# A minibinder on the proline-rich loop of a Salmonella deaminase

A proline in a loop near the N-terminus marks this site on the reactive intermediate/imine deaminase from Salmonella. A short strand precedes it, and a second loop carrying a glutamate lies alongside. The binder has three helices, and its helix 2 initially makes most of the contacts.

Target sequence: MNVIINSPDAPAAVGPYVQAVKANGFIFVSGCIPLEPETNTLCPGGIKEQTRRVMMNLQAVLNADGLKFSHIVKTTCFIRDMNEFPEFNEVYESFFNGQFPARSCIEVCRLPRDALVEIEAIVSQ

Starting binder: DRVLRASGPELDALVRRAARALRRLLRRVRRELPDDEGERSLIYAALQNGFQLAMIRYAPEFIPSPAARRRFVRAFRRELRRIRAEQ

In silico complex, binder last:
């Protein structure tokens, strides 16, 4: 059975999924939405605040396995409003030290809990 | 209800007793863990996830002191890390 990664500093999984699965030298991180880990409620604010919350949740999952953002090889980003892409991008970029992963970013009609942003990641050790 | 009415020293004693009971339970779980690393990781995730959700849903009602809640959470995390390291 593949190793499951779970951080108490990220929102608890409340469905038929785990926070991340380690397989064949990769780590597949479930889409993070901007829930506050301590209350399991949606982070207040707009795209900047919610993107920061998502990146912090992703960081917590990485930290549970001793990994950093530089280990991410691919992100897939889902946002509610492409007009907000510059603001999303500003916060997203700040979590990397100039070493960026491959990325797709798409506009979607709706995300869980009416979130403004969701990000999933593929990580390599 | 009893936790909400407890005084500072009485609440501290109750939290310490709960932490000791939790430690005993986690030690019992450790003795029954499977050899497969993947299966162990799933059990650890389930324990962590279940504890986190229970604290969100029930802890404010039964442990109103934020300091006491943080202390209990730290005790749980410490014991879980310890049994994971011993495997």
């Amino acid at each position: 059975m593949n190793v499951i990664i779970n951080s108490p500093d990220a929102p608890a999984a409340v469905g038929p999924y785990v926070q991340a699965v380690k397989a064949n030298g990769f780590i597949f991180v479930s889409g993070c939405i901007p829930l506050e880990p301590e209350t399991n409620t949606l982070c207040p604010g707009g795209i900047k605040e919610q993107t920061r919350r998502v990146m912090m949740n992703l960081q917590a999952v990485l930290n549970a396995d001793g990994l950093k953002f530089s280990h991410i090889v691919k992100t897939t980003c889902f946002i509610r409003d492409m007009n907000e892409f510059p603001e999303f991008n500003e916060v997203y970029e700040s979590f990397f030290n100039g070493q960026f992963p491959a990325r797709s970013c798409i506009e979607v009609c709706r995300l869980p809990r009416d979130a403004l942003v969701e990000i999933e990641a593929i990580v390599s050790q | 209800d009893r936790v909400l009415r407890a005084s500072g020293p009485e609440l501290d004693a109750l939290v310490r007793r709960a932490a000791r009971a939790l430690r005993r339970l986690l030690r019992r779980v450790r003795r029954e863990l499977p050899d497969d690393e993947g299966e162990r990781s799933l059990i650890y995730a389930a324990l962590q996830n279940g504890f986190q959700l229970a604290m969100i849903r029930y802890a404010p009602e039964f442990i109103p002191s934020p300091a006491a809640r943080r202390r209990f959470v730290r005790a749980f995390r410490r014991e879980l890390r310890r049994i994971r390291a011993e495997q």

The structures and the direction of every binding change are computed, and none is confirmed by measurement. All mutations are in the binder, and each design is made from and compared with the baseline, the best design so far.

## Helix 2 and the target loops

The first design, P9A/P60R, replaces prolines in helices 1 and 2, neither in steady contact with the target. It comes out ahead in the prediction and becomes the baseline. R60 grazes target T39, and binder V73 and R74 now pack against target E38. Binder Q52 trades its backbone hydrogen bond from target A10 to P8, while binder Q48 loses contacts. Removing prolines may steady the helices, though neither mutation is tested alone.

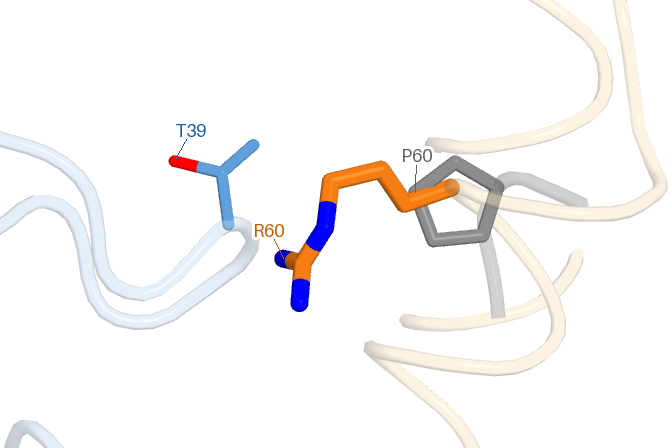
P60R beside target T39, with the earlier binder overlaid on the new pose, the old side chain gray, the new one orange and target residues blue. Only one of the repeated predictions is pictured each time, with dashes for its possible hydrogen bonds; only those that persist from model to model count as bonds in the text.

I43A/Q52K alters two helix 2 residues: I43 has no steady contact, while Q52 rests on target P8 and hydrogen-bonds to its backbone. Predicted binding is about level, so the baseline stays. K52 bonds to the backbones of target P8, A10 and P37. Lysine suits such a cluster of carbonyl oxygens, but the pair yields no net gain.

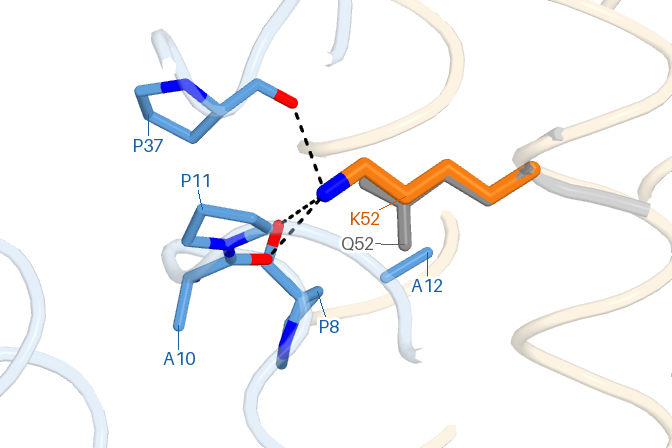
Q52K among target P8, A10 and P37.

L42Q/Q52K combines the same lysine with a change to L42, which lies against target M1. This design is predicted to bind worse. Q42 touches target M1 and I4, and K52 makes the same bonds as before, so the contacts do not explain the decline.

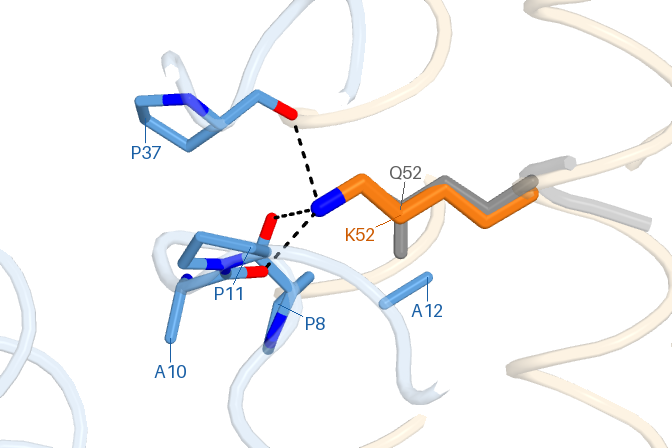
Q52K in this design, with target P8, A10, A12 and P37.

## Helix 3 and the target's N-terminal segment

L80R/R84S changes the end of helix 3. L80 packs against target P8, while R84 hydrogen-bonds to the backbones of target N6 and A64 and leans on A64. The modelled interaction gets weaker. R80 still meets P8, but S84 only brushes it, and binder Q52 loses hold of it. Serine is probably too short to span the arginine's two backbone sites.

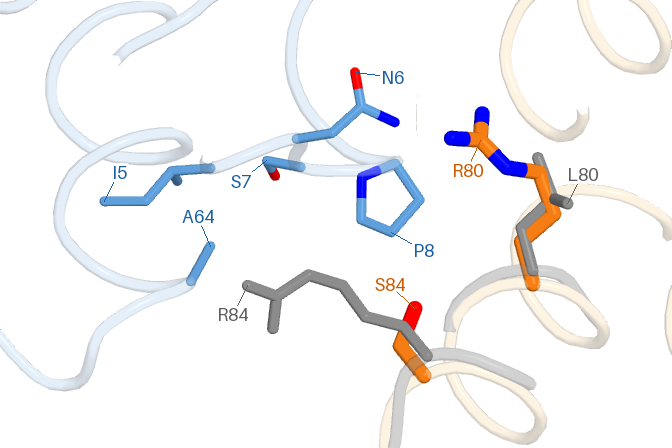
L80R and R84S near target N6, P8 and A64.

In A45S/V73N, the helix 2 alanine sits against target I4 and N6, and the helix 3 valine against target E38. The pair comes out behind in the prediction. Both keep their packing, and N73 adds a hydrogen bond to the E38 backbone. The cost of shielding polar groups from water may outweigh that bond.

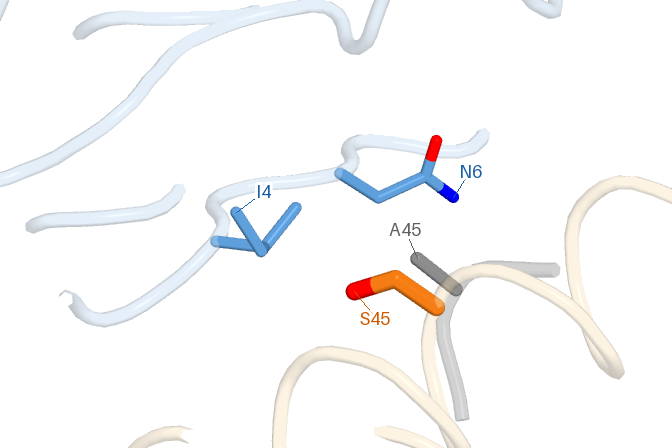
A45S beside target I4 and N6.

L80F/R84V returns to the leucine on target P8 and the arginine bridging target N6 and A64. It is predicted to bind worse. Neither new residue holds a steady contact, and binder R77 and R81 stop packing against target D9. Helix 2 gains hydrogen bonds, but apparently too little to offset the loosening of helix 3.

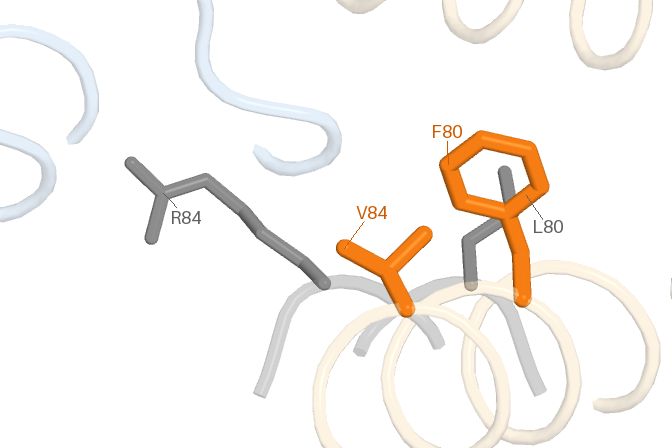
L80F and R84V, with the earlier binder overlaid on the new pose and no target residue close enough to draw.

S41N/R77H involves both contacting helices. S41 packs against target V3 and hydrogen-bonds to the I4 backbone, while R77 touches target P8 and forms salt bridges with D9 and E38. The design falls far behind in the prediction, with no reliable placement on the target. Asparagine may crowd the strand, or histidine may fit poorly between the loops.

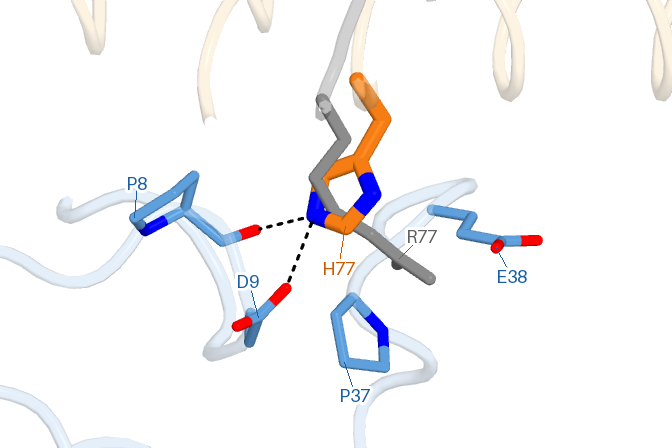
R77H with target P8, D9, P37 and E38.

## Around target E38 and the interface rim

L42Q/R70Y changes the leucine on target M1 and a helix 3 arginine that only skims target E38. The modelled interaction gets stronger, and this becomes the baseline. Q42 packs against target I4, while Y70 covers target E38 and T39 and hydrogen-bonds to E36. The tyrosine plausibly helps by offering a broad ring and a hydroxyl, although its effect is not isolated.

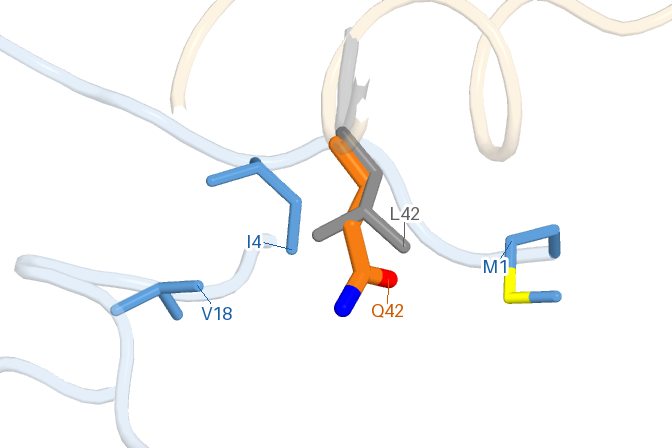
L42Q near target M1, I4 and V18.

R77M/R84A removes both the arginine paired with target D9 and E38 and the one bonded to target N6 and A64. Predicted binding is much worse, and no dependable pose emerges. Giving up both sets of polar contacts may leave helix 3 with too little hold.

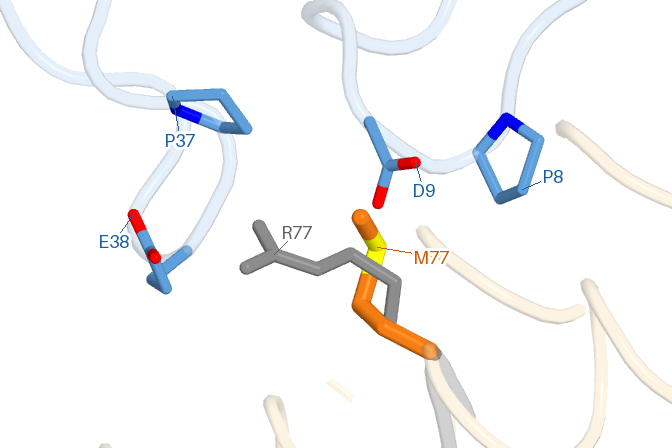
R77M overlaid on the earlier design's pose, near target P8, D9, P37 and E38.

E32R/R82E reverses charges in helices 1 and 3, at positions without steady target contact. It comes out behind in the prediction. The new residues also stay clear of the target, and binder Q48 and Q52 even gain some packing, so the contacts offer no explanation.

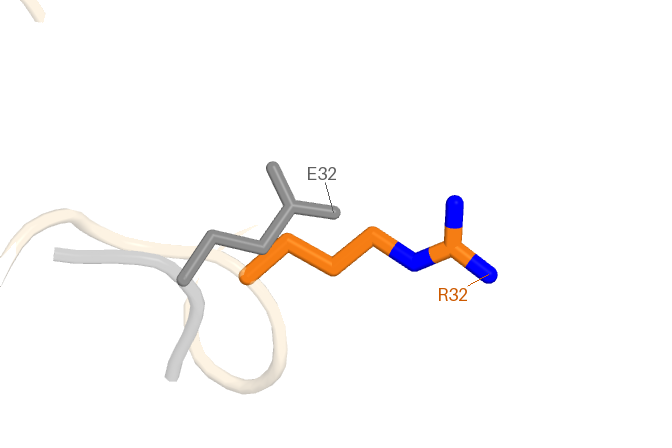
E32R, with no target residue near enough to draw.

A45V/R84I replaces the alanine against target N6 and the arginine linking target N6 to A64. The design is predicted to bind far worse, and its position on the target is uncertain. Isoleucine cannot make the arginine's side-chain hydrogen bonds, and branched valine may be too bulky for position 45.

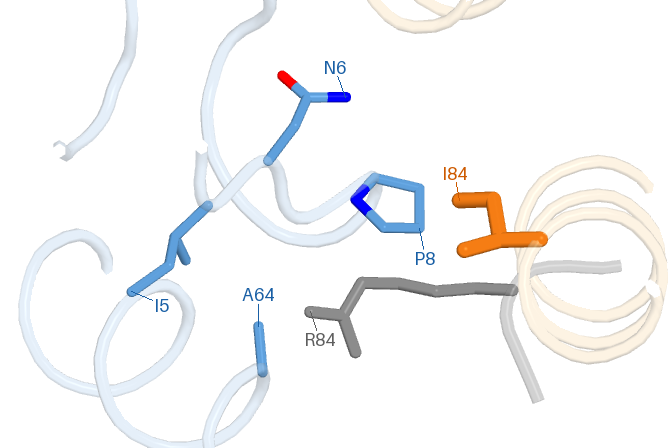
R84I near target I5, N6, P8 and A64.

R60H/L80V alters R60, which by now hydrogen-bonds to the target T39 backbone, and L80 on target P8. The modelled interaction gets much weaker, without a trustworthy pose. Both replacements are shorter and may fail to reach their partners.

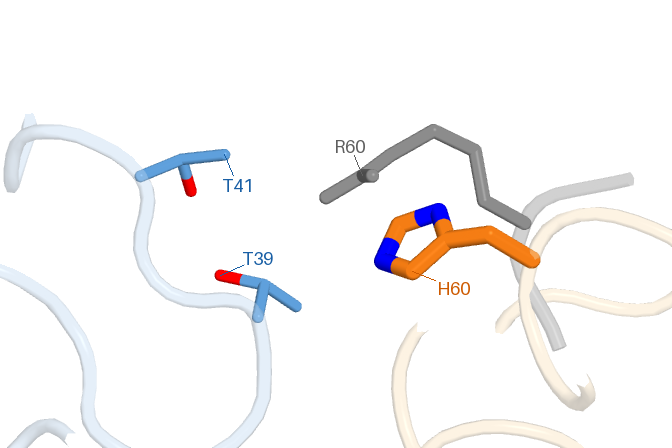
R60H beside target T39 and T41.

E37K/Q48M changes two helix 2 residues: E37 rests against target V3, and Q48 lightly touches target N6. It lands far behind in the prediction. K37 only grazes V3, M48 stays marginal, and binder N49 shifts its hydrogen bond from target N6 to the A13 backbone. These modest changes do not account for so large a drop.

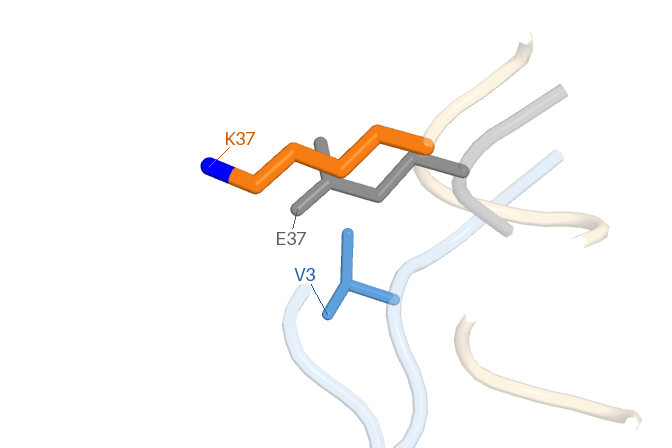
E37K next to target V3.

## The space between the loops and its edges

Q52K/R77M replaces the glutamine bonded to the target P8 backbone and the arginine salt-bridged to target D9 and E38. It is predicted to bind better and becomes the baseline. K52 ties the loops together through the backbones of target P8, A10 and P37, and M77 packs against target E38. Binder Y70 gains a hydrogen bond to E38, and binder R81 gains packing on P8.

The salt bridges at position 77 therefore seem dispensable in this setting. Both mutations appeared earlier without a gain, so their partners matter. Perhaps methionine makes a better neighbor for the lysine than a second positive charge does.

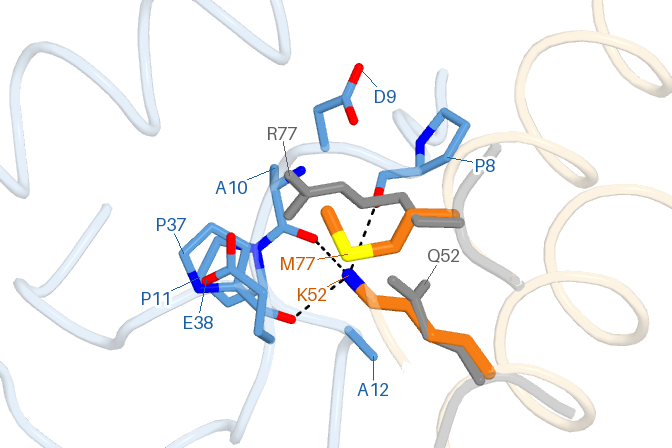
Q52K and R77M with target P8, D9, A10, P37 and E38.

E32R/M55R puts arginines in helices 1 and 2, where neither old residue steadily touches the target. Predicted binding becomes far weaker, and the binder has no well-defined placement. No direct contact explains this, though the added positive charge might disturb an already arginine-rich fold.

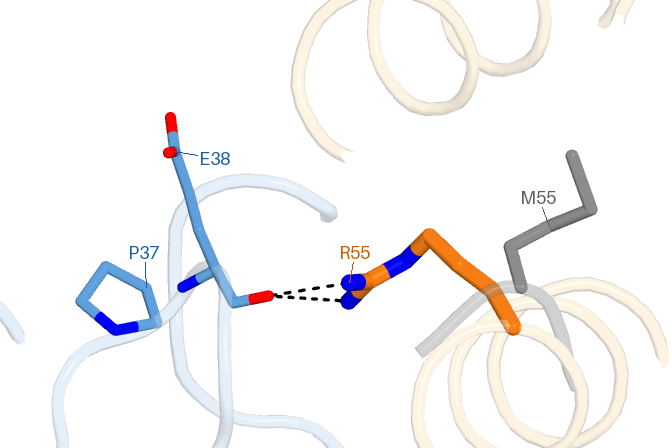
M55R near target P37 and E38.

K52N/R81I changes the lysine linking the loops and a helix 3 arginine that packs against target P8 and D9 and forms a salt bridge with D9. The design comes out far behind in the prediction and adopts a different pose. N52 has no steady contact, and I81 lies against target N6 and P8. The lost polar contacts probably helped to set the binder's orientation.

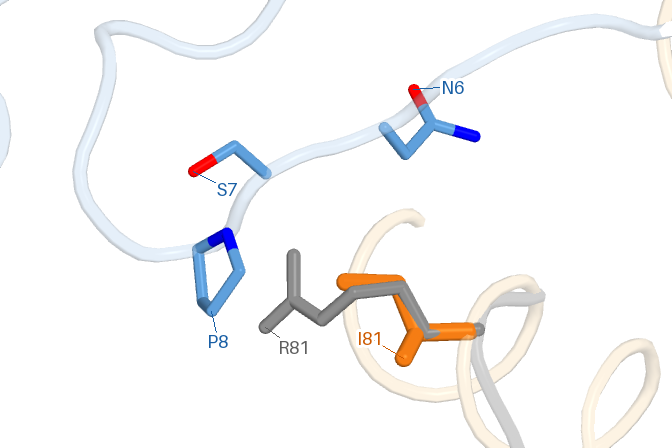
R81I near target N6, S7 and P8, with the earlier binder overlaid on the new pose.

K52L/L80D swaps out that same lysine along with the leucine on target P8. The modelled interaction gets far weaker, and the pose changes again. L52 packs against target N6, and D80 hydrogen-bonds to it. Leucine's side chain cannot bond to backbone carbonyls, and aspartate is likely a poor partner for a proline ring.

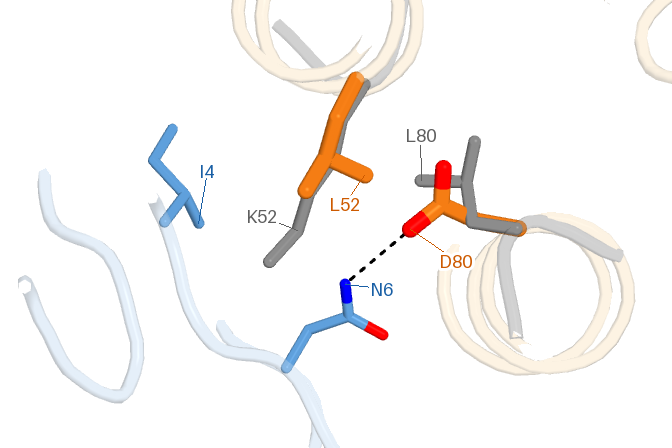
K52L and L80D near target I4 and N6, with the earlier binder overlaid on the new pose.

G38M/R84M replaces a helix 2 glycine that skims target M1, N2 and V3, plus the arginine bonded to target N6 and A64. It is predicted to bind worse. M38 packs along target N2, V3 and I4, but M84 makes no steady contact, and binder R81 loses its packing on target P8 and D9. More contact with the strand apparently does not compensate for a looser helix 3.

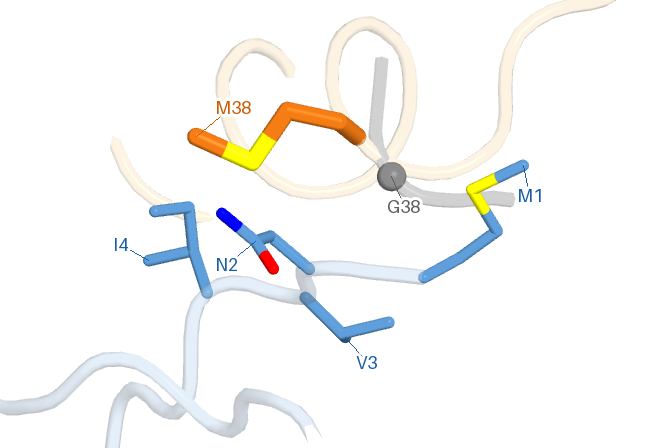
G38M along target M1, N2, V3 and I4.

## What the site asks of a binder

The best design overall carries P9A/L42Q/Q52K/P60R/R70Y/R77M. It is predicted to bind far better than the starting binder, with a confidently modelled interface.

Final binder: DRVLRASGAELDALVRRAARALRRLLRRVRRELPDDEGERSQIYAALQNGFKLAMIRYAREFIPSPAARYRFVRAFMRELRRIRAEQ

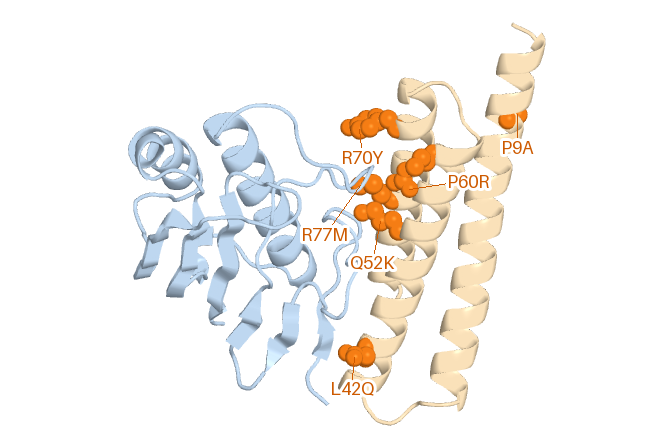
The whole final complex, with the target pale blue, the binder pale orange and side chains that differ from the start as orange spheres.

The predictions favor long hydrogen-bond donors that reach the target's backbone: binder K52 for target P8, A10 and P37, R60 for target T39, and R84 for target N6 and A64. Every design that replaces R84 falls behind, although each also carries a second mutation.

Around target P8, the favored binder residues are leucine at 80 and arginine at 81, which also pairs with target D9. Target E38 suits a largely nonpolar cover from binder Y70, V73 and M77, with the tyrosine hydroxyl as a polar partner. Along helix 2, the best design keeps small S41 and A45 against the target's N-terminal segment, and N49 and L53 against target A12 to V14.

The predictions argue against short or nonpolar substitutes for K52, R60, R81 and R84, replacement of L80, and bulkier residues at binder positions 41 and 45. They also caution against charge changes at binder positions 32, 37, 55 and 82, even where direct contact is sparse. Because all mutations come in pairs, each of these preferences remains an inference.